Reading a nanobody interface with a SPOR domain-containing protein

The starting design is a nanobody that sits against a helix and the adjoining loop of its target, a SPOR domain-containing protein from a Gammaproteobacteria bacterium. All structures and binding outcomes here are computed predictions, not measurements.

Target sequence: MVGLPSGWVVRVGVFQIPENAKKRRSLLDENGFNVNLEETKLNGKTAIRVFLGPFSTEEEAERMKARAVMVTNDKAFVARYP

Starting design: QVQLQESGGGLVQSGGSLRLSCAASRNLSSDSVVGWYRQAPGNQRELVASITSDGIEFYVDSVKGRFTISRDIAENTVYLQMNSLNPEDTAVYYCKGLDFRRGRVLEYWGKGTQVTVSS

Co-folded model of the target and the binder:
């Protein structure tokens, strides 16, 4: 896949244990989300960020956040991408 | 601690309307989400609509334009207005609340209310 466009994303977790990122992704995949992963750092150590989108508007991302939190039972955050 | 109580279900003819209510026994925090799920016999429970404490609404495609979720903060109540009902909307409808407090998530479910749409 070519690189993702800029836009708005819903961040749905950051995990230092890859299996936990995979579990989050699988849950969201099963619920019809298009899930993306990217490498990042948490406290100086490699981590995996799980996010949805990019979406073209902040409003669309906020709607997806409202859906995602009901699926994961966890907080999610709208952010600019990249 | 928080109890969710659904009401407003019943039997209605196709094309009709019902309004479901989900009353919370205590205020949910300003960092909360309430949603409606439904479960038809033999199916998994599925999300229908949700609303954040600041009023952002989500709907699944099958109910867009027909259902409206809203909340009355003063009454600690969330509503689901269901218009243009058809038999495939027949299900038990459940209210779910998520309340995020000081790094904790508190999950609440109501006991459900039956909606039956006859042809």
């Amino acid at each position: 896949m070519v690189g993702l466009p800029s836009g708005w994303v819903v961040r749905v977790g950051v995990f230092q244990i890859p299996e936990n990122a995979k579990k989050r992704r699988s849950l969201l995949d099963e619920n019809g989300f298009n899930v993306n992963l990217e490498e990042t750092k948490l406290n100086g150590k490699t981590a995996i960020r799980v996010f949805l989108g990019p979406f073209s508007t902040e409003e669309e991302a906020e709607r997806m956040k409202a859906r995602a939190v009901m699926v994961t039972n966890d907080k999610a955050f709208v952010a600019r991408y990249p | 601690q928080v109890q969710l109580q659904e009401s407003g279900g019943g039997l209605v003819q196709s094309g009709g309307s019902l309004r479901l209510s989900c009353a919370a026994s205590r205020n949910l925090s300003s960092d909360s989400v309430v949603g409606w799920y439904r479960q038809a016999p033999g199916n998994q429970r599925e999300l229908v609509a949700s609303i954040t404490s600041d009023g952002i609404e989500f709907y699944v495609d099958s109910v867009k334009g027909r259902f409206t979720i809203s909340r009355d903060i003063a009454e600690n109540t969330v509503y689901l207005q269901m218009n243009s009902l058809n038999p495939e909307d027949t299900a038990v409808y459940y209210c779910k609340g998520l309340d995020f407090r000081r790094g904790r998530v508190l999950e609440y479910w109501g006991k459900g209310t039956q909606v039956t749409v006859s042809s």

Numbering runs sequentially along each chain, without an antibody scheme. On the target helix, Met70 is surrounded by binder Val33, Tyr37, Leu47, Lys96 and Leu98, while the binder's CDR2 loop covers the stretch from target Glu62 to Arg67. CDR3 meets the target loop at Asn73, Asp74 and Lys75, and Asp31 in CDR1 forms a salt bridge with that lysine. Every replacement below is in the binder.

1. Problem: Ser50 in CDR2 hydrogen-bonds to the backbone of target Ala66. Does p.Ser50Arg outperform the starting design? Solution: No, it is predicted to bind far worse, and no reliable pose emerges. Arginine is probably too long for a site so close to the helix.

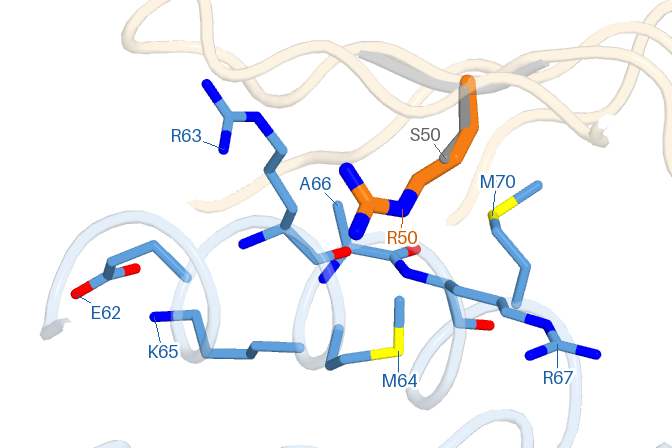
p.Ser50Arg is overlaid on the earlier pose near target Ala66, Arg67 and Met70, with the old side chain gray, the new one orange and target residues blue. Each close-up shows one of several predicted models, with close polar atoms joined by dashes; the text follows the consensus of the predictions, so the two can differ.

2. Problem: In CDR3, Lys96 rests against target Met70 and hydrogen-bonds to its backbone and to target Asn73, which binder Val105 grazes. How does p.Lys96Glu + p.Val105Ile compare with the starting design? Solution: Predicted binding is far worse, with no dependable placement. Glutamate cannot donate lysine's hydrogen bonds, a plausible cause, though the replacements are not separated.

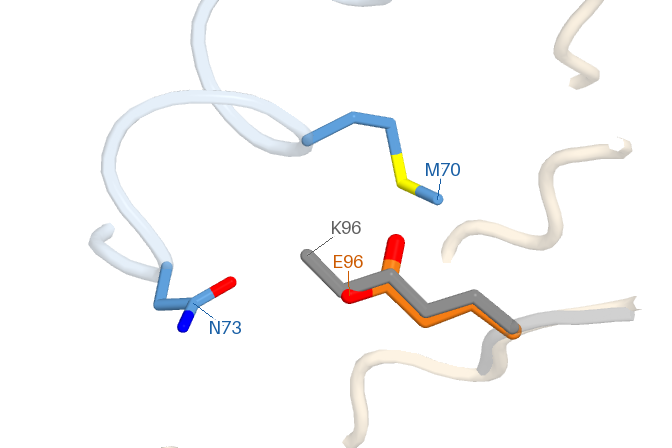
p.Lys96Glu is overlaid on the earlier pose beside target Met70 and Asn73.

3. Problem: Val34 in CDR1 only brushes target Met70. Is binding preserved, improved or reduced following p.Val34Tyr? Solution: Improved, in the prediction, and this candidate becomes the best design so far. The larger tyrosine also only brushes the methionine, so the contacts do not explain the gain.

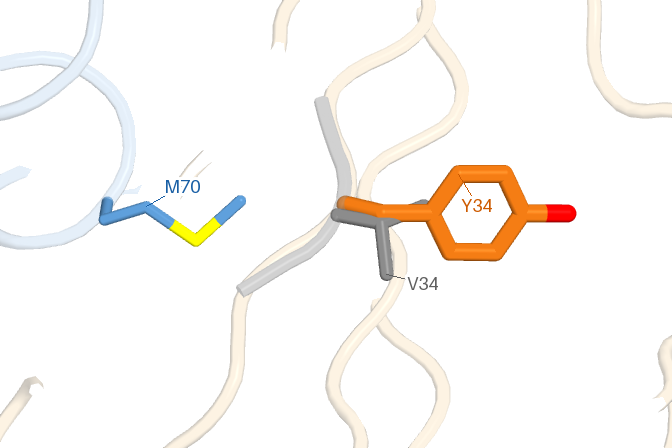
p.Val34Tyr is shown with target Met70.

4. Problem: Binder Tyr34 and Glu57 graze target Met70 and Arg63 respectively, while binder Phe58 lies against target Met64 and Arg67. Is binding lost or gained with p.Tyr34Ala + p.Glu57Tyr + p.Phe58Ile? Solution: Predicted binding declines sharply, and the pose is uncertain. Removing the Phe58 ring may matter, but either other replacement could contribute.

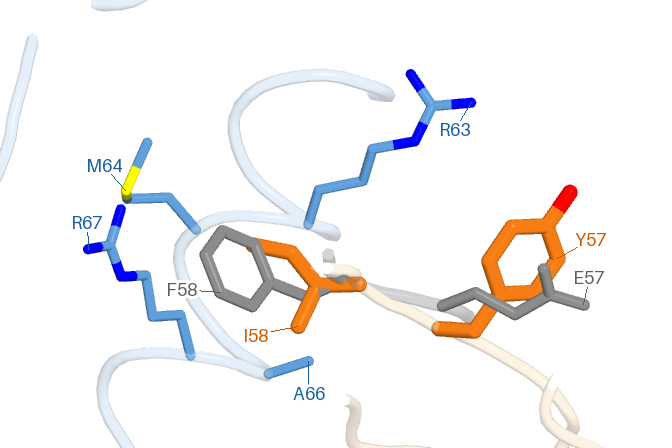
p.Phe58Ile and p.Glu57Tyr appear with target Arg63, Met64 and Arg67.

5. Problem: Binder Phe58 covers target Met64 and Arg67. If the best design so far acquires p.Phe58Tyr, which way does binding move? Solution: Predicted binding stays about level, and phenylalanine is kept. Tyrosine preserves the packing and adds a hydrogen bond to target Arg67, which suggests that the ring matters more than the extra bond.

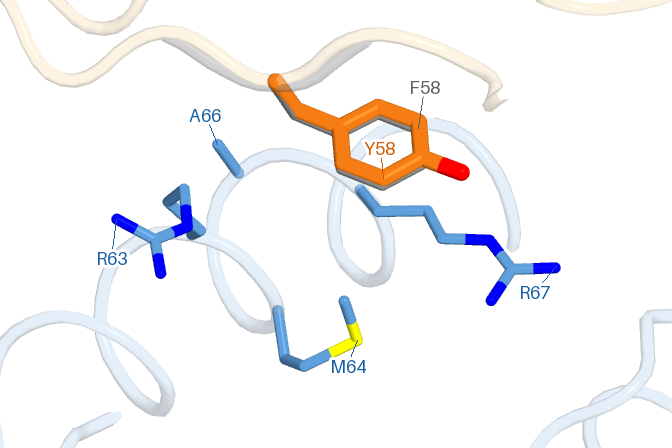
p.Phe58Tyr appears with target Met64 and Arg67.

6. Problem: Gly35 in CDR1 just reaches target Met70, and binder Phe58 covers target Met64 and Arg67. Does p.Gly35Asp + p.Phe58Ile outperform the best design so far? Solution: No, modelled binding is far worse, without a trustworthy pose. Losing the ring or placing a charge near the nonpolar methionine could be responsible.

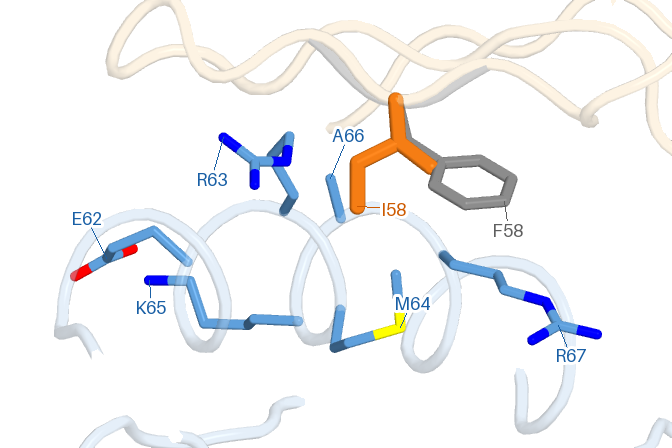
p.Phe58Ile is overlaid on the earlier pose along target Glu62 to Arg67.

7. Problem: Binder Val33 rests on target Val69 and Met70, and binder Phe100 on target Asp74 and Lys75. How does binding compare following p.Val33Ala + p.Phe100Ile? Solution: It is predicted to be worse. Ala33 hardly reaches its partners, and Ile100 keeps only target Lys75. Packing against target Met70 is gained by binder Ser50 and lost by Lys96. The smaller side chains probably cover too little surface.

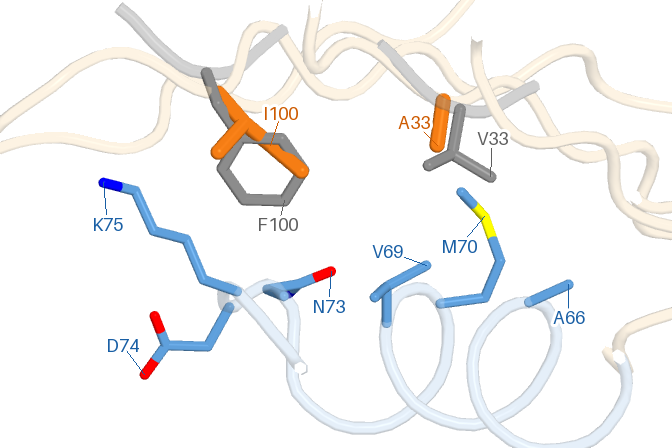
p.Phe100Ile and p.Val33Ala appear with target Val69, Met70, Asp74 and Lys75.

8. Problem: Binder Ser50 bonds to the backbone of target Ala66, and Leu98 in CDR3 nestles against target Met70 and Asn73. Does p.Ser50Gly + p.Leu98Phe preserve, improve or reduce binding? Solution: Predicted binding is greatly reduced, with no convincing pose. Glycine lacks serine's hydroxyl and phenylalanine may crowd the methionine; either could account for this.

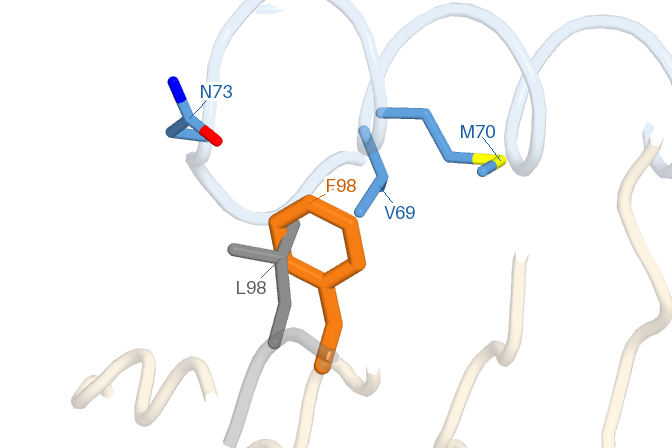
p.Leu98Phe is shown with target Val69, Met70 and Asn73.

9. Problem: Binder Leu98 contacts both nonpolar Met70 and polar Asn73 on the target. Is binding lost or gained with p.Leu98Gln? Solution: Computed binding falls steeply, and the binder cannot be placed reliably. Glutamine is similar in size but polar, so this site seems to need a hydrophobic side chain.

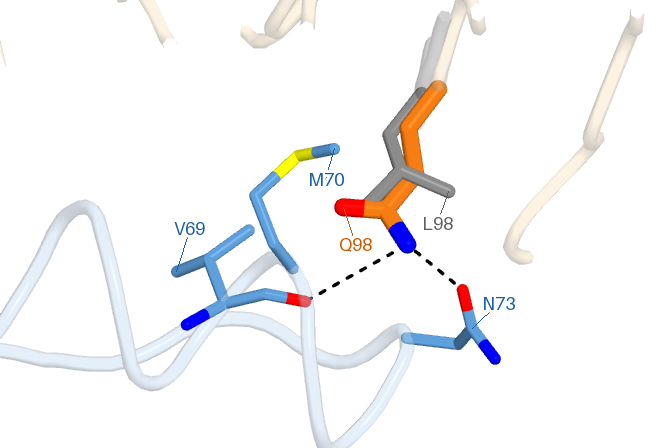
p.Leu98Gln is shown with target Val69, Met70 and Asn73.

10. Problem: Binder Asp31 pairs with target Lys75, Glu57 grazes target Arg63, and Leu98 meets target Met70 and Asn73. Which way would p.Asp31Thr + p.Glu57Arg + p.Leu98Ile move binding? Solution: Downward, by prediction. Thr31 has no lasting contact, Arg57 still grazes, and Ile98 keeps leucine's partners. Binder Ile98 and Phe100 now reach target Val69, while Ser50 gains and Lys96 loses packing against target Met70. The missing salt bridge may outweigh the added packing.

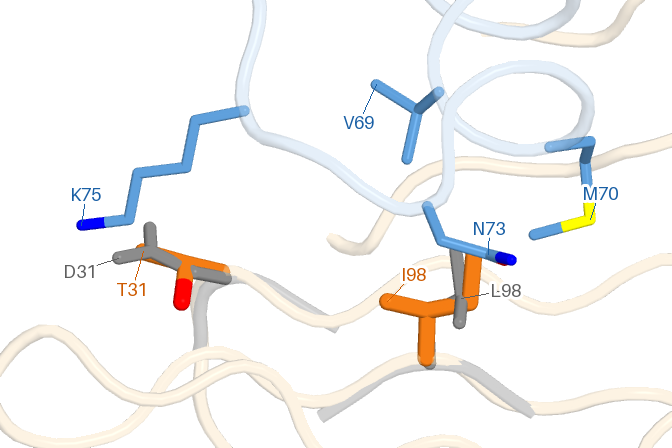
p.Leu98Ile and p.Asp31Thr appear with target Val69, Met70, Asn73 and Lys75.

11. Problem: Binder Val33 sits on target Val69 and Met70, and Ile56 in CDR2 on target Glu62 and Arg63. Does p.Val33Pro + p.Ile56Val outperform the best design so far? Solution: Yes, it is predicted to bind better, and both replacements carry forward. Each keeps its partners, while binder Ser50 gains packing against target Met70, and Phe58 against target Ala66. Together these compact residues may let the helix settle closer.

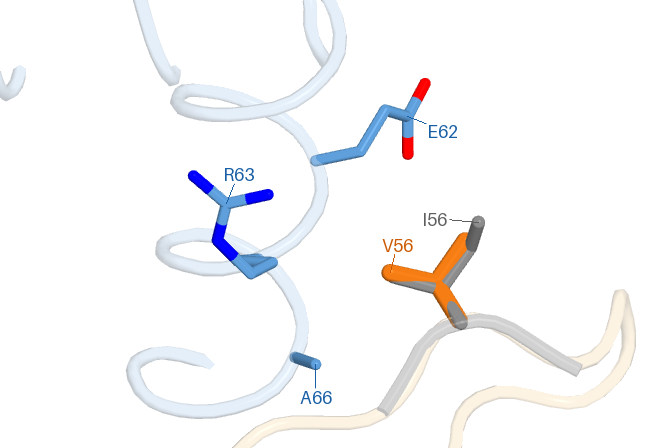
p.Ile56Val is shown with target Glu62, Arg63 and Ala66.

12. Problem: Binder Tyr34 brushes target Met70, Ser50 contacts that methionine and bonds to target Ala66, and Glu107 now only skims target Asn73. How does binding compare following p.Tyr34Gln + p.Ser50Asp + p.Glu107Leu? Solution: It is predicted to be far worse, with the pose unresolved. Aspartate cannot donate serine's hydrogen bond, which fits the earlier losses at position 50, although it does not act alone here.

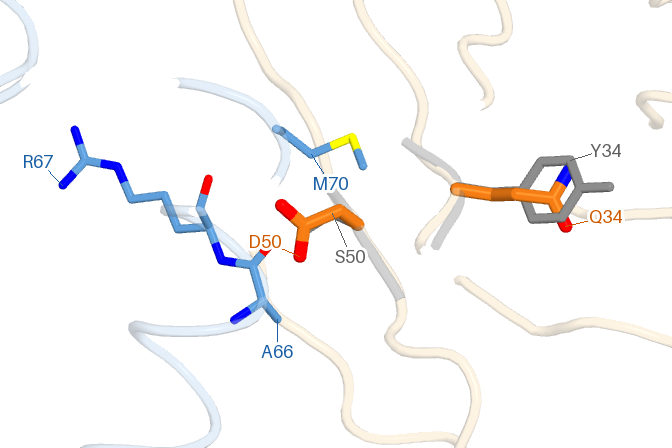
p.Ser50Asp and p.Tyr34Gln are overlaid on the earlier pose near target Ala66, Arg67 and Met70.

13. Problem: Arg101 in CDR3 makes no consistent target contact. Is binding preserved, improved or reduced following p.Arg101Leu? Solution: Preserved, as modelled, and the candidate is not adopted. Leucine also stays clear of the target, which probably explains why losing the charge matters little.

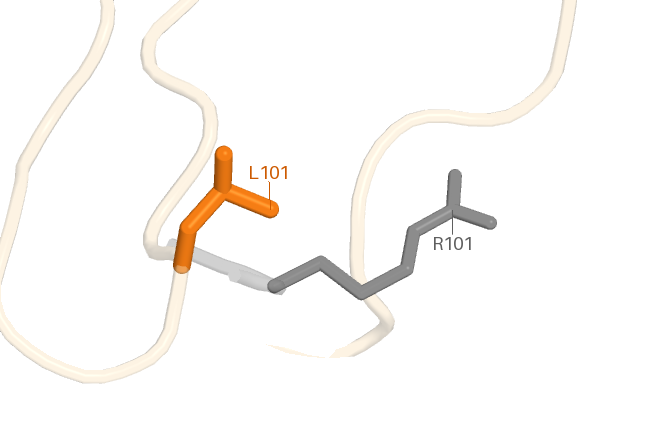
p.Arg101Leu is shown with no target residue close enough to draw.

14. Problem: Asp54 in CDR2 lies near the like-charged target Glu62, and binder Arg101 has no regular partner. Is binding lost or gained with p.Asp54Lys + p.Arg101Leu? Solution: Predicted binding drops greatly, leaving no credible pose. Since p.Arg101Leu alone is neutral, Lys54 is the likely cause. Charge pairing would suggest a gain, so the contacts do not explain this; perhaps aspartate supports the loop's shape.

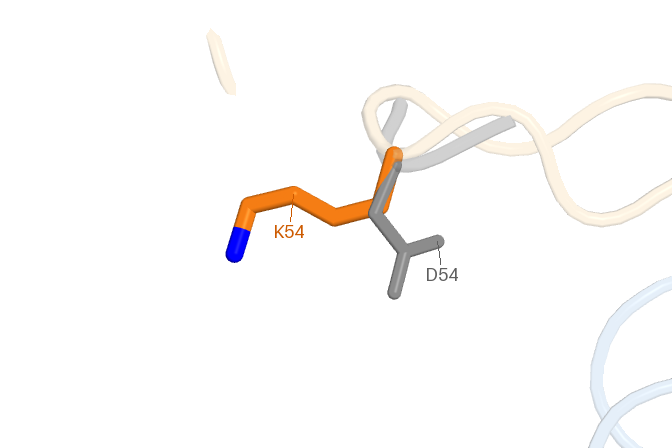
p.Asp54Lys is overlaid on the earlier pose, with no target residue close enough to draw.

15. Problem: In CDR3, Arg101 and Gly103 lack stable target contacts, while Val105 now leans on target Asn73. Which way would p.Arg101Leu + p.Gly103Asp + p.Val105Ser move binding? Solution: Upward, by prediction, and all three carry forward. Leu101 and Asp103 remain unengaged, but Ser105 hydrogen-bonds to the backbone of target Asn73. That bond could help, though no candidate isolates it.

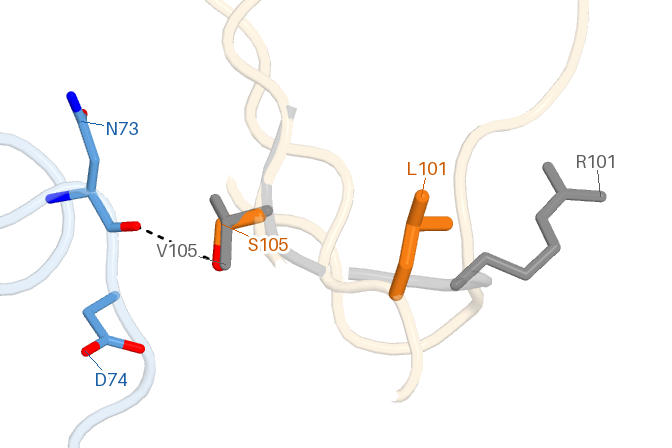
p.Val105Ser and p.Arg101Leu appear with target Asn73 and Asp74.

16. Problem: Binder Glu57 skims target Arg63, and binder Phe100 covers target Asp74 and Lys75. Does p.Glu57Trp + p.Phe100Tyr outperform the best design so far? Solution: No, predicted binding is far worse, and placement is unreliable. Tryptophan's bulk may disturb CDR2, or the added hydroxyl may fit poorly against the target loop.

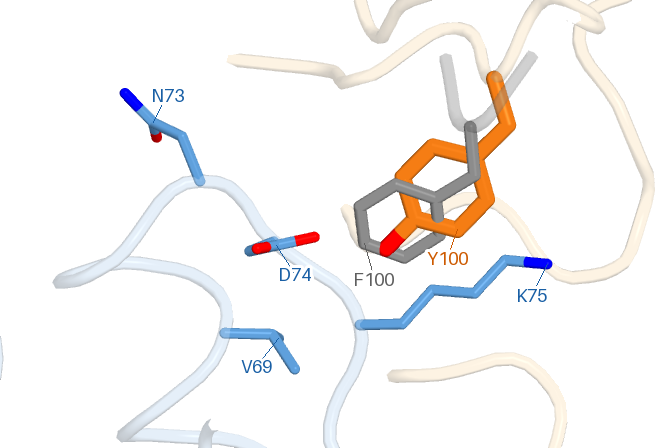
p.Phe100Tyr is overlaid on the earlier pose near target Asn73, Asp74 and Lys75.

17. Problem: Binder Lys96 hydrogen-bonds to the target's Met70 backbone and Asn73, and binder Leu98 rests against both residues. How does binding compare following p.Lys96Thr + p.Leu98Ile? Solution: It is predicted to be worse. Ile98 keeps both partners, but Thr96 only grazes target Met70, and binder Tyr37 loses its packing there. Threonine is probably too short to make lysine's bonds.

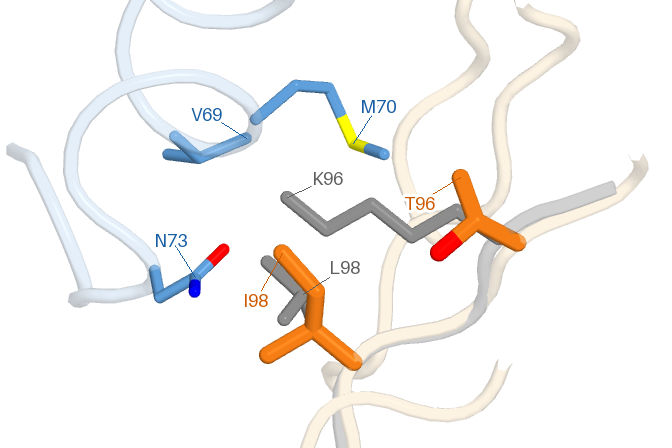
p.Leu98Ile and p.Lys96Thr appear with target Val69, Met70 and Asn73.

The best design overall is candidate 15, carrying p.Val33Pro + p.Val34Tyr + p.Ile56Val + p.Arg101Leu + p.Gly103Asp + p.Val105Ser. It is predicted to bind far better than the start, with a confidently modelled interface.

Final design: QVQLQESGGGLVQSGGSLRLSCAASRNLSSDSPYGWYRQAPGNQRELVASITSDGVEFYVDSVKGRFTISRDIAENTVYLQMNSLNPEDTAVYYCKGLDFLRDRSLEYWGKGTQVTVSS

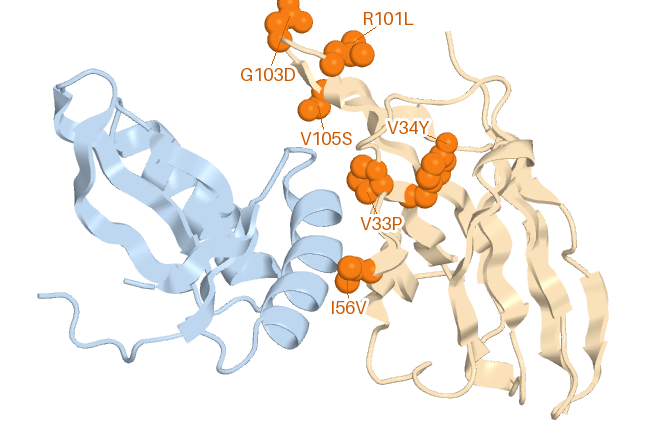
The final complex has the target in pale blue, the binder in pale orange and the changed side chains as orange spheres.

Against this target, the predictions favor enclosing Met70 with nonpolar binder side chains (Pro33, Leu47 and Leu98), backed by hydrogen bonds to the target backbone from Tyr37, small Ser50 and long Lys96. Along the helix, they favor an aromatic ring at binder position 58 and compact Val56 together with Pro33. At the target loop, they favor binder Phe100 for packing, acidic Asp31 opposite target Lys75, and polar Ser105 and Glu107 beside target Asn73. Binder Tyr34 helps for reasons that remain unclear.

The clearest things to avoid in the binder are arginine at 50, polar glutamine at 98 and, very likely, lysine at 54. Candidates that replace Lys96, remove the rings at 58 or 100, put a large aromatic at 57 or give up the salt bridge are also predicted to bind worse, though that evidence comes only from combined replacements.